Designing a minibinder against a Thalassotalea thermonuclease family protein

The target, a thermonuclease family protein from Thalassotalea, has this sequence: MSFSRRFFALLTWLGLSLFSPFLFGNYGSVTVASIVNVYDGDTFRANIAHWPDVIGNNTPIRINAVDTPEIRGKCAAEKQLAIQARDFTREQLLKAELIELRNIERGKYFRLVADVYLDGQSLAQQLLSHGLARPYDGNKRQSWCTGTS

The starting binder is a helical design of 63 residues: FYTYEYFQQGNNEAFLRALRSPAARREFRALLERLLREAGGEDAEDARDAYDKFQRYFEELEQ

Co-folded model of the target and the binder:
């Protein structure tokens, strides 16, 4: 009588495995193998684990849902905050043990646009909570130089 | 262009399979050249990188 309990657990586990990322979403969730460069607080370049080189090597990644100031911004305030945001993103990416890209889309100029998770925590949320980014929905970017009256 | 739409839709397998066609590679190469000409500022680096990667990949396929 007790042998069937282990069979039921294994069958349930196998069923859940069949609904893995390979069956949902075309890009699904992927792991970053290494960081190549970090230019801005919301943009970096990385090598994507297990993707063919032509589409995964040295790929530009845009962090979804946030906008950070530009390094080449129009005013000193924007440039200073941009350096802080870039350095923060670089530090977080380099110290993370697991970097995941979720909800991946291809953006303009062959960028990946993704939710970036570092050891299970959203990088976008960390940027927002430190005042280094603003929410962004893909429409026009808000100026970092206005409203400083 | 349908090949570029597969790329944007996140279907890596369908996209790369489509590029096995010489006609699809010609169309995608033309798109890459157009984007490279149109890109300015920081977009130009990403457009150049994409162009160089796919050009190298296409040359390997056409060996």
């Amino acid at each position: 009588m007790s042998f069937s309990r282990r069979f039921f657990a294994l069958l349930t586990w196998l069923g859940l495995s069949l609904f893995s990322p390979f069956l949902f979403g075309n890009y699904g969730s992927v792991t970053v193998a290494s960081i190549v460069n970090v230019y801005d607080g919301d943009t970096f370049r990385a090598n994507i684990a297990h993707w063919p080189d032509v589409i995964g090597n040295n790929t530009p990644i845009r962090i979804n849902a946030v906008d950070t100031p530009e390094i080449r911004g129009k005013c000193a305030a924007e440039k200073q905050l941009a350096i802080q945001a870039r350095d923060f993103t670089r530090e977080q990416l380099l110290k993370a043990e697991l970097i995941e890209l979720r909800n991946i889309e291809r953006g303009k100029y062959f960028r990946l646009v993704a939710d970036v998770y570092l050891d299970g925590q959203s990088l976008a949320q960390q940027l927002l909570s430190h005042g280094l980014a603003r929410p962004y929905d893909g429409n026009k970017r808000q100026s970092w130089c206005t409203g400083t009256s | 262009f349908y090949t570029y739409e597969y790329f944007q839709q996140g279907n890596n397998e369908a996209f790369l399979r489509a590029l096995r066609s010489p006609a699809a590679r010609r169309e995608f190469r033309a798109l890459l050249e157009r984007l490279l000409r149109e890109a300015g500022g920081e977009d130009a680096e990403d457009a150049r990188d994409a162009y160089d990667k796919f050009q190298r990949y296409f040359e390997e396929l056409e060996q």

On the target, the site includes a hydrophobic patch at Pro52, Val54 and Ile55, the aromatic pair Tyr109 and Phe110, and the positively charged Arg45 and Arg111. All structures and binding outcomes here are computed by a model, and none is measured. Each variant is made from the running best, initially the starting binder, and compared with it. Substitutions are always in the binder.

What happens when Asn11 goes to Leu and Ala47 to Gln? Asn11, in a loop, grazes the target's Asn26, while Ala47 in helix 4 rests against its Tyr109. The variant comes out behind in the prediction and is dropped. Leu11 has no lasting partner, Gln47 reaches the target's Tyr109 and Phe110, and binder Leu16 loses target Ile55. A larger polar side chain at 47 may shift the fit, but neither substitution is tested alone.

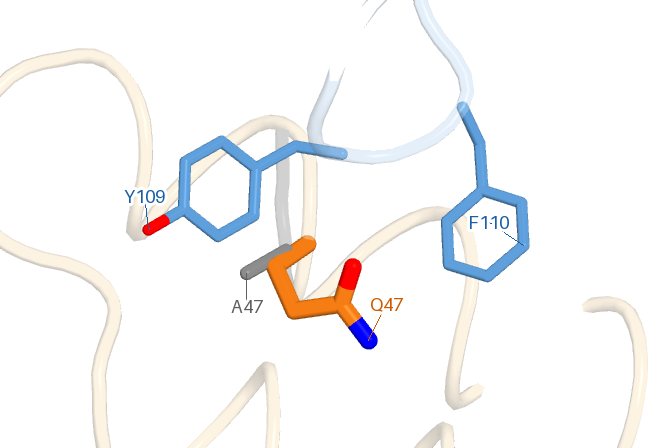
Ala47 to Gln beside target Tyr109 and Phe110, with the old side chain in gray, the new one in orange and target residues in blue. Only one of the repeated predictions is pictured each time, with dashes for its possible hydrogen bonds; some don't hold up in repeat predictions, and the text doesn't count them.

How about Asn12 to His with Phe54 to Tyr? Asn12 in helix 2 touches the target's Tyr27 and Ile55, and Phe54 in helix 4 lies against its Val54 and Ile55. Predicted binding is improved, and this becomes the running best. His12 meets target Trp51 and Ile55 and hydrogen bonds to Arg106, while Tyr54 keeps Val54. Binder Lys53 also moves away from the like charge of target Arg45. A ring that reaches Trp51 plausibly helps, though the credit belongs to the pair.

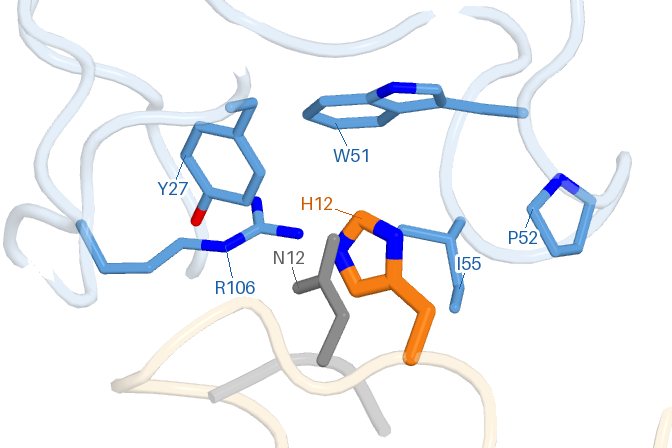
Asn12 to His among target Tyr27, Trp51, Pro52, Ile55 and Arg106.

What follows from Gln9 to Arg and Glu38 to Ile? Gln9 in helix 1 only brushes target Tyr27, as Glu38 in helix 3 does target Tyr109. Predicted binding is essentially unchanged, and neither is kept. Both new side chains stay at the fringe, which probably explains why their altered charge matters so little.

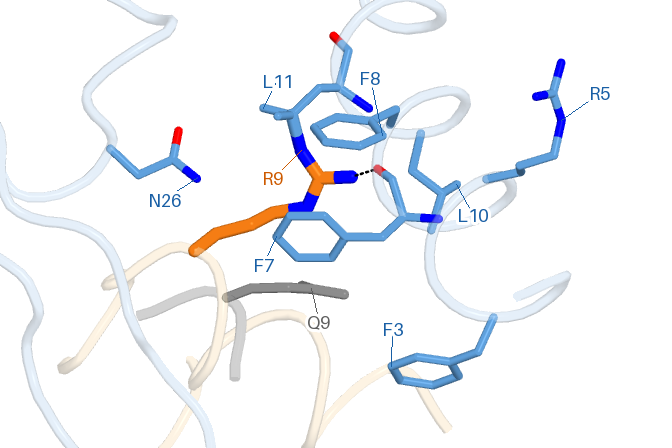
Gln9 to Arg, with target residues including Phe3, Arg5 and Asn26.

How does the binder fare with Tyr54 to His and Tyr57 to His? Both tyrosines, in helix 4, lean on the target's Val54. By the model, this variant is less likely to bind, so the tyrosines stay. The histidines still touch Val54, and binder Phe7 gains target Ile55, but smaller, more polar rings probably cover this hydrophobic spot less well.

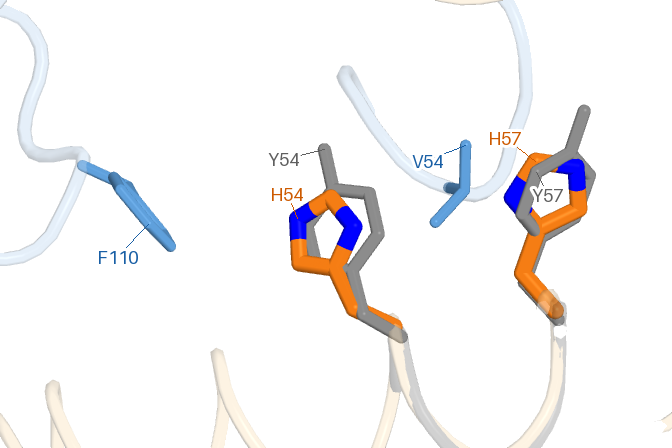
Tyr54 to His and Tyr57 to His near target Val54 and Phe110, with the old binder laid onto the new pose.

What does reversing a charge, Glu5 to Lys, do? Glu5 sits in helix 1 with no regular partner on the target. The prediction stays about level, and Glu5 remains. Lys5 finds no partner either, so the position appears to lie outside the interface.

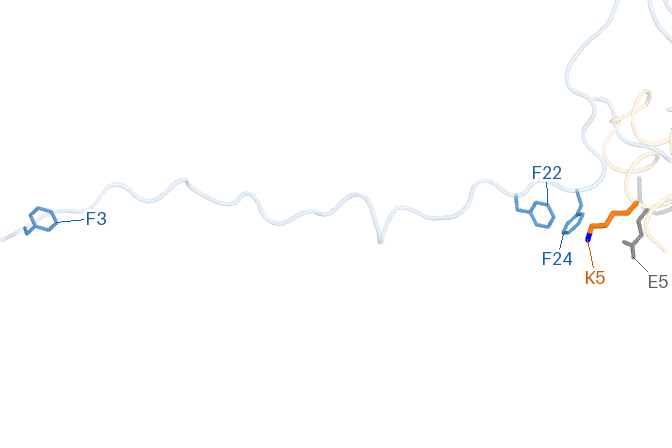
Glu5 to Lys, shown with target Phe3, Phe22 and Phe24.

What if His12 goes to Trp? The histidine touches the target's Trp51 and Ile55 and hydrogen bonds to its Arg106. The variant is computed to be about as likely to bind, and His12 stays. Trp12 spreads over target Tyr27, Trp51, Pro52 and Ile55 without the hydrogen bond. Broader packing may offset that loss, or a ring against Trp51 may be all the position needs.

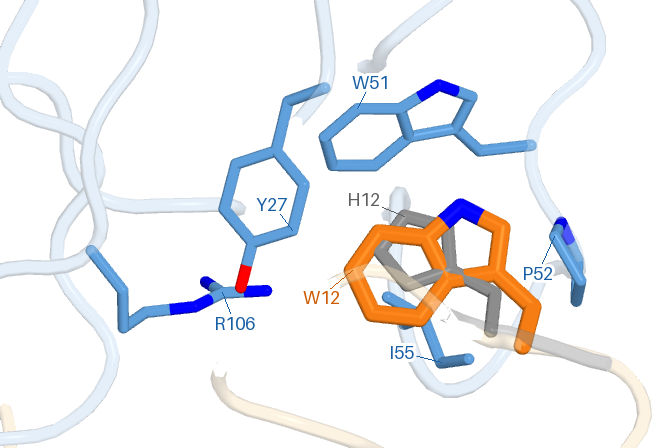
His12 to Trp among target Tyr27, Trp51, Pro52, Ile55 and Arg106.

Where do Tyr4 to Leu and Asp46 to Glu lead? Tyr4 in helix 1 rests on target Phe110, while Asp46 in helix 4 touches target Pro60 and forms salt bridges with Arg45 and Arg111. Predicted binding hardly moves, and the running best stands. Leu4 falls out of contact, and Glu46 keeps Pro60 and the Arg111 bridge but gives up Arg45. The lost contacts seem dispensable in this design.

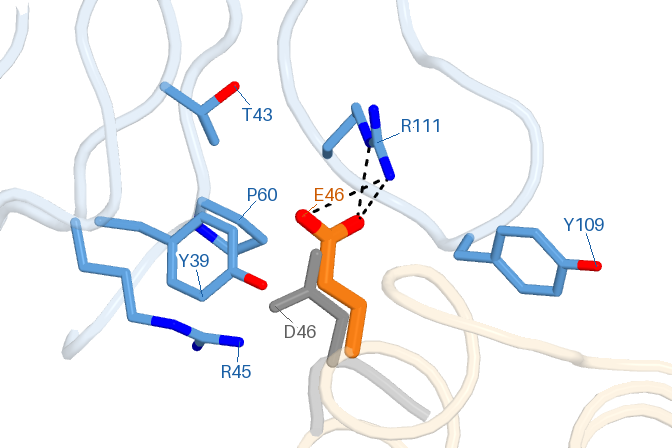
Asp46 to Glu near target Arg45, Pro60, Tyr109 and Arg111.

What comes of adding a hydroxyl, Phe7 to Tyr? This helix 1 ring lies against the target's Arg106 and Phe110. The substitution is computed to be favorable and is carried forward. Tyr7 keeps the same partners, and binder His12 now also presses against Arg106. The hydroxyl may suit this partly polar spot, but the contacts do not clearly explain the gain.

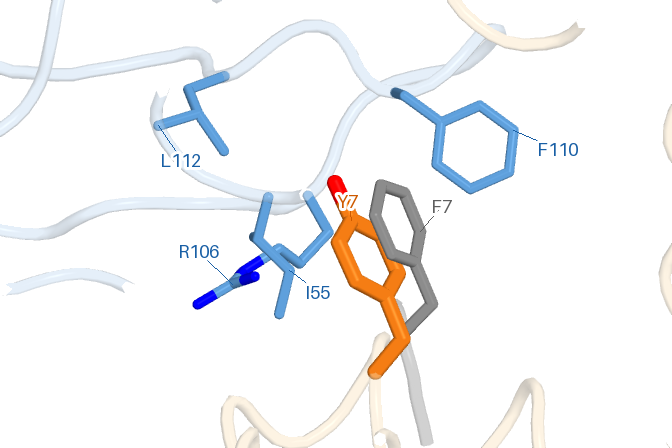
Phe7 to Tyr beside target Ile55, Arg106, Phe110 and Leu112.

How do Gln8 to Leu and Leu35 to Trp play out? Gln8 in helix 1 skims target Arg106, and Leu35 in helix 3 sits against target Tyr109 and Phe110. The variant comes out ahead in the prediction and becomes the running best. Leu8 settles on the target's Arg106 and Gly107, and Trp35 spans its Lys108, Tyr109 and Phe110. Binder Tyr4 now hydrogen bonds to the target backbone at Gly107 and Phe110, and binder Tyr7 at Phe110, although binder Leu32 loses that ring. The larger nonpolar surface may seat this stretch of target more snugly, with either substitution possibly responsible.

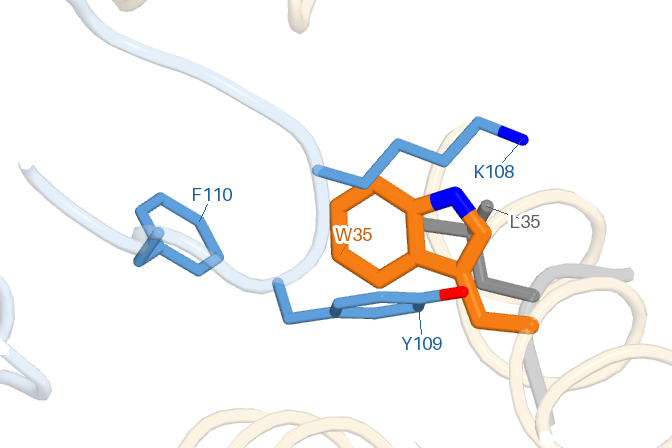
Leu35 to Trp against target Lys108, Tyr109 and Phe110.

What is the effect of shortening Glu45 to Asp? From helix 4, Glu45 lies against the target's Tyr39 and hydrogen bonds to it. The substitution is computed to be roughly neutral and is not adopted. Asp45 loses Tyr39 and only brushes target Arg45 and Arg72, suggesting that the hydrogen bond contributes little.

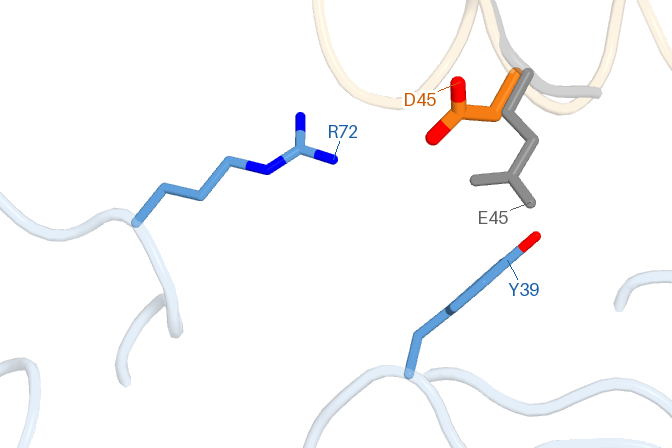
Glu45 to Asp near target Tyr39 and Arg72.

What about Glu38 to Asp together with Asp43 to Ala? Glu38 grazes target Lys108, while Asp43 in helix 4 touches target Tyr109 and forms a salt bridge with Arg111. Predicted binding is much the same, so both are left behind. Asp38 is out of contact, and Ala43 keeps only Tyr109. Binder Glu42 takes up a bridge to Arg111, which may compensate for the missing acid.

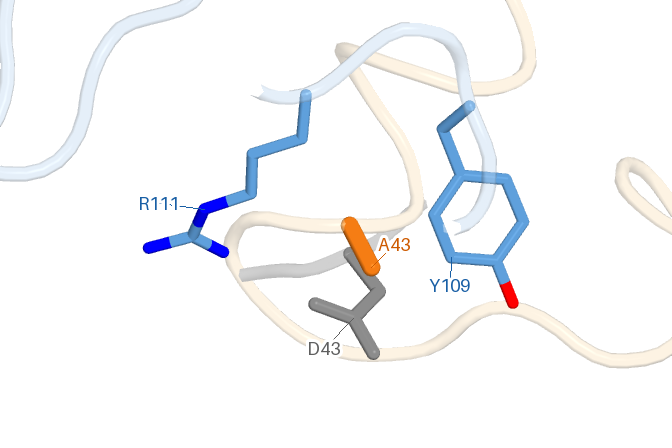
Asp43 to Ala beside target Tyr109 and Arg111.

How does the design respond to Glu45 to Trp? Again the residue replaced is the one hydrogen bonded to target Tyr39. The variant comes out about even in the prediction, and Glu45 stays. Like the aspartate, Trp45 makes only glancing contact with target Arg45 and Arg72, so this position seems to have room for very different shapes.

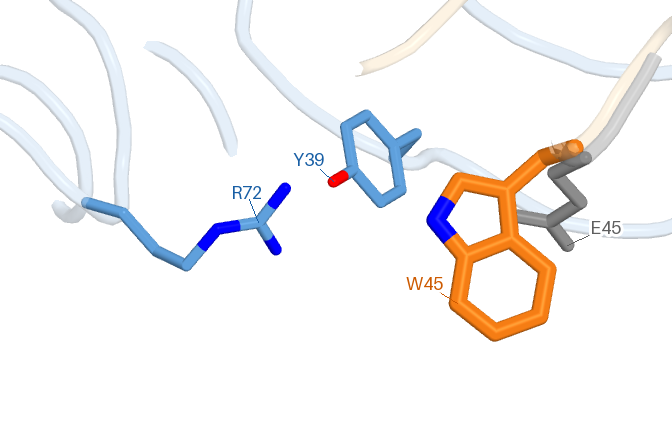
Glu45 to Trp near target Tyr39 and Arg72.

What does Asp46 to Glu do by itself? In the running best, Asp46 bridges to the target's Arg45 and Arg111 and touches its Pro60 and Tyr109. Predicted binding is effectively unchanged, and Asp46 is retained. Glu46 preserves everything except the Arg45 bridge, which again appears dispensable, perhaps because binder Asp49 also pairs with that arginine.

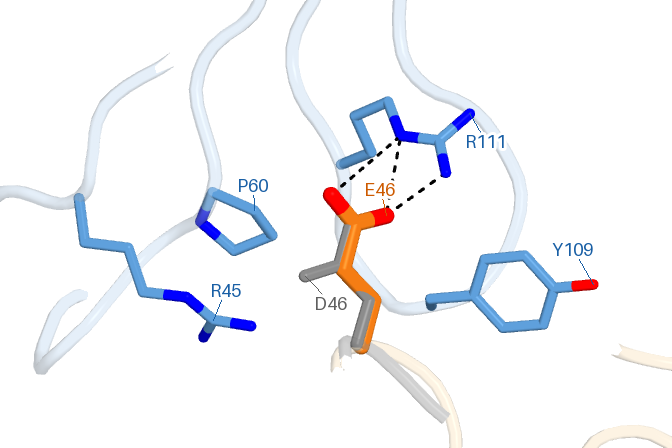
Asp46 to Glu among target Arg45, Pro60, Tyr109 and Arg111.

What happens with Ala39 to Met and Lys53 to Glu? Ala39, in a loop, sits against target Tyr109. Lys53 in helix 4 touches target Val54 and hydrogen bonds to the backbone there and at Asn57. By the model, the variant is far less likely to bind, and it is discarded. It cannot be placed reliably on the target, so there are no new contacts to interpret. A glutamate side chain cannot donate lysine's hydrogen bonds, and methionine might crowd Tyr109, so either or both could be to blame.

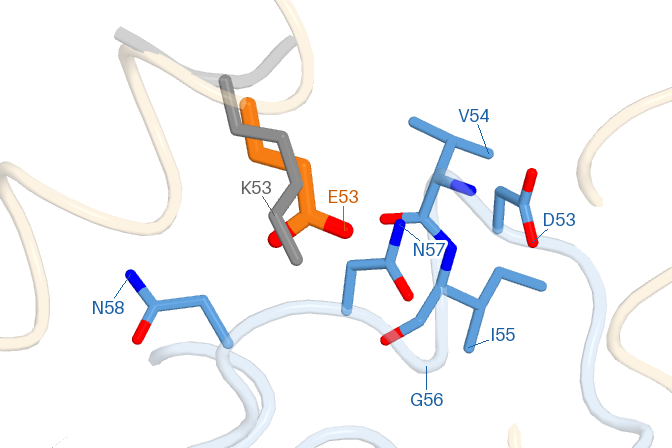
Lys53 to Glu beside the target stretch from Asp53 to Asn58, with the variant laid onto the earlier design's pose.

Where do Tyr4 to Phe and Phe28 to Leu leave the design? Tyr4 and helix 3's Phe28 both touch target Phe110, and Tyr4 hydrogen bonds to the target backbone at Gly107 and Phe110. The prediction is about level, and neither is kept. Both replacements still meet Phe110, although position 4 loses its hydrogen bonds. Nonpolar contact may be sufficient at these positions.

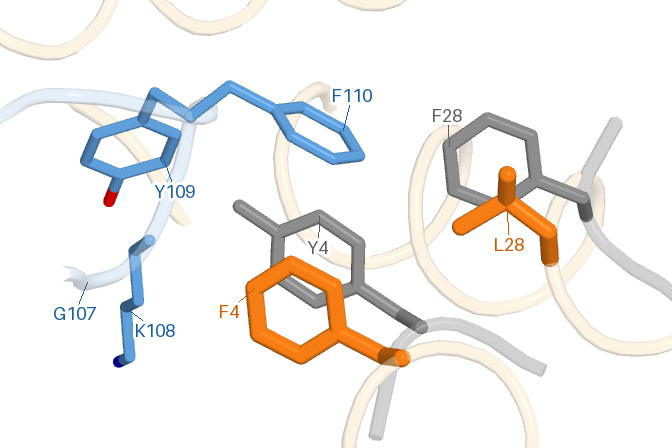
Tyr4 to Phe and Phe28 to Leu around target Gly107, Lys108, Tyr109 and Phe110.

What if Trp35 goes back to Leu while Leu8 stays? The tryptophan covers the target's Lys108, Tyr109 and Phe110. Predicted binding is reduced, so Trp35 remains. Leu35 reaches Lys108 and Tyr109 but leaves Phe110 to binder Leu32, and the hydrogen bonds from binder Tyr4 and Tyr7 to this stretch of backbone disappear. This isolates a contribution from Trp35, whose broad ring probably both covers the stretch and helps align it with helix 1.

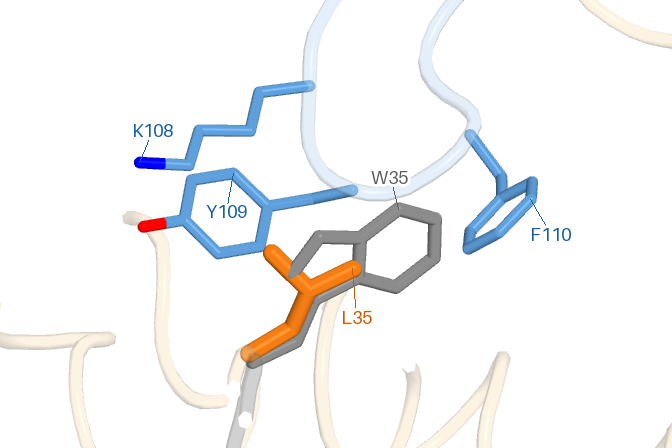
Trp35 to Leu at target Lys108, Tyr109 and Phe110, with the old binder laid onto the new pose.

What results from Glu42 to Gln? This loop residue lies near the target's Glu70, another negative charge. The substitution is computed to be about neutral and is not carried forward. Gln42 removes the like-charge pairing and touches target Tyr39, so the repulsion is probably mild to begin with.

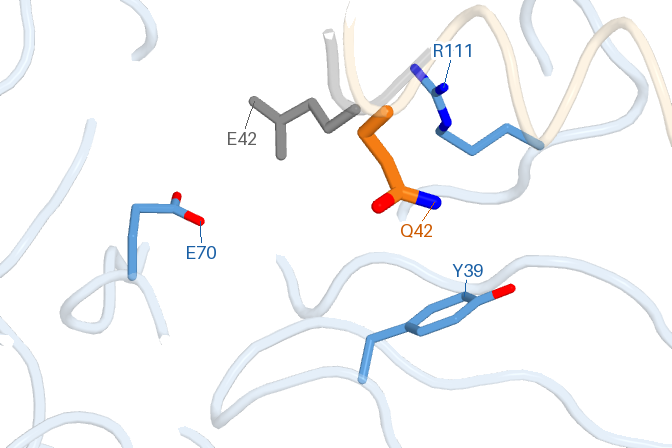
Glu42 to Gln near target Tyr39, Glu70 and Arg111.

How do Leu16 to His and Glu45 to Lys fare? Leu16 in helix 2 nestles against the target's Pro52, Val54 and Ile55, and Glu45 hydrogen bonds to its Tyr39. The variant comes out far behind in the prediction and is dropped. His16 keeps only Ile55, Lys45 lies near the positive charge of target Arg45, and several helix 1 contacts shift or vanish. Since Asp and Trp are tolerated at 45, losing Tyr39 is an unlikely cause. Poorer cover of the hydrophobic patch, the new repulsion, or both are more plausible.

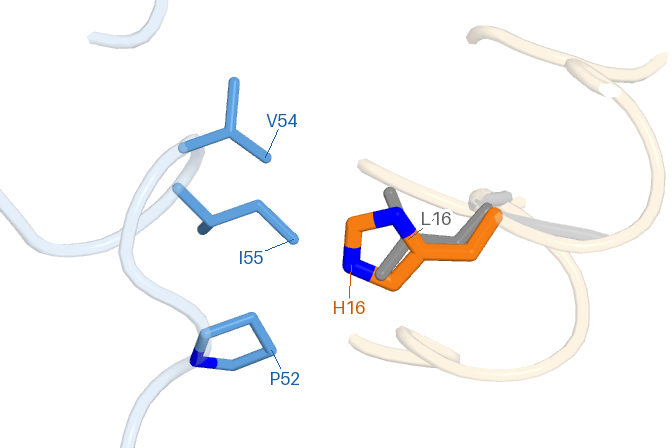
Leu16 to His at target Pro52, Val54 and Ile55, with the old binder laid onto the new pose.

The overall best design carries Phe7 to Tyr, Gln8 to Leu, Asn12 to His, Leu35 to Trp and Phe54 to Tyr. By the model, it is far more likely to bind than the starting binder, and its interface is predicted with confidence.

Its sequence is: FYTYEYYLQGNHEAFLRALRSPAARREFRALLERWLREAGGEDAEDARDAYDKYQRYFEELEQ

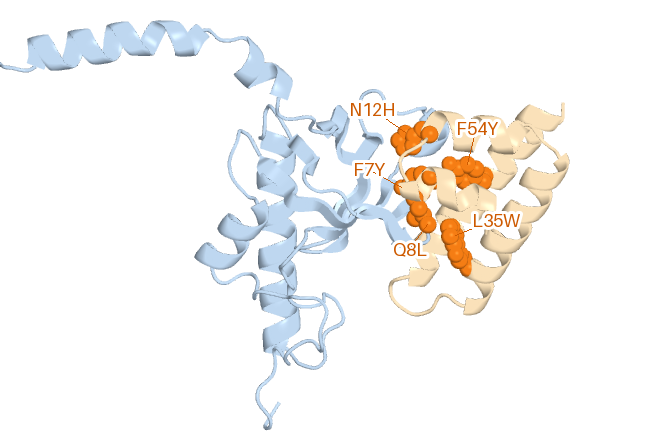
The whole final complex, with the target in pale blue, the binder in pale orange and the side chains that differ from the start as orange spheres.

Against this target, the predictions favor a binder that surrounds the stretch from Arg106 to Phe110 with aromatic and nonpolar side chains. Binder Trp35 and Tyr7 have the clearest support, each from a single substitution. Leu8 adds contact there, though its own contribution is unresolved, and positions 4 and 28 accept other hydrophobic residues.

At the target's patch from Trp51 to Ile55, the predictions favor a ring at binder position 12, either His or Trp, along with nonpolar Leu16, large aromatics at 54 and 57, and Lys53 to donate hydrogen bonds to the target backbone. Most of that evidence comes from paired substitutions. Binder acids at 43, 46 and 49 face the target's Arg45 and Arg111, and an individual salt bridge appears expendable when another acid can serve the same arginine.

The combinations to avoid, by the model, are histidines at 54 and 57, His16 with Lys45, Met39 with Glu53, and Leu11 with Gln47. Together they suggest keeping the cover over target Val54 hydrophobic, keeping binder positions 39 and 47 small, and adding no positive charge beside target Arg45. The substitutions tried at binder positions 5, 9, 38 and 42, at or beyond the rim of the interface, make little predicted difference.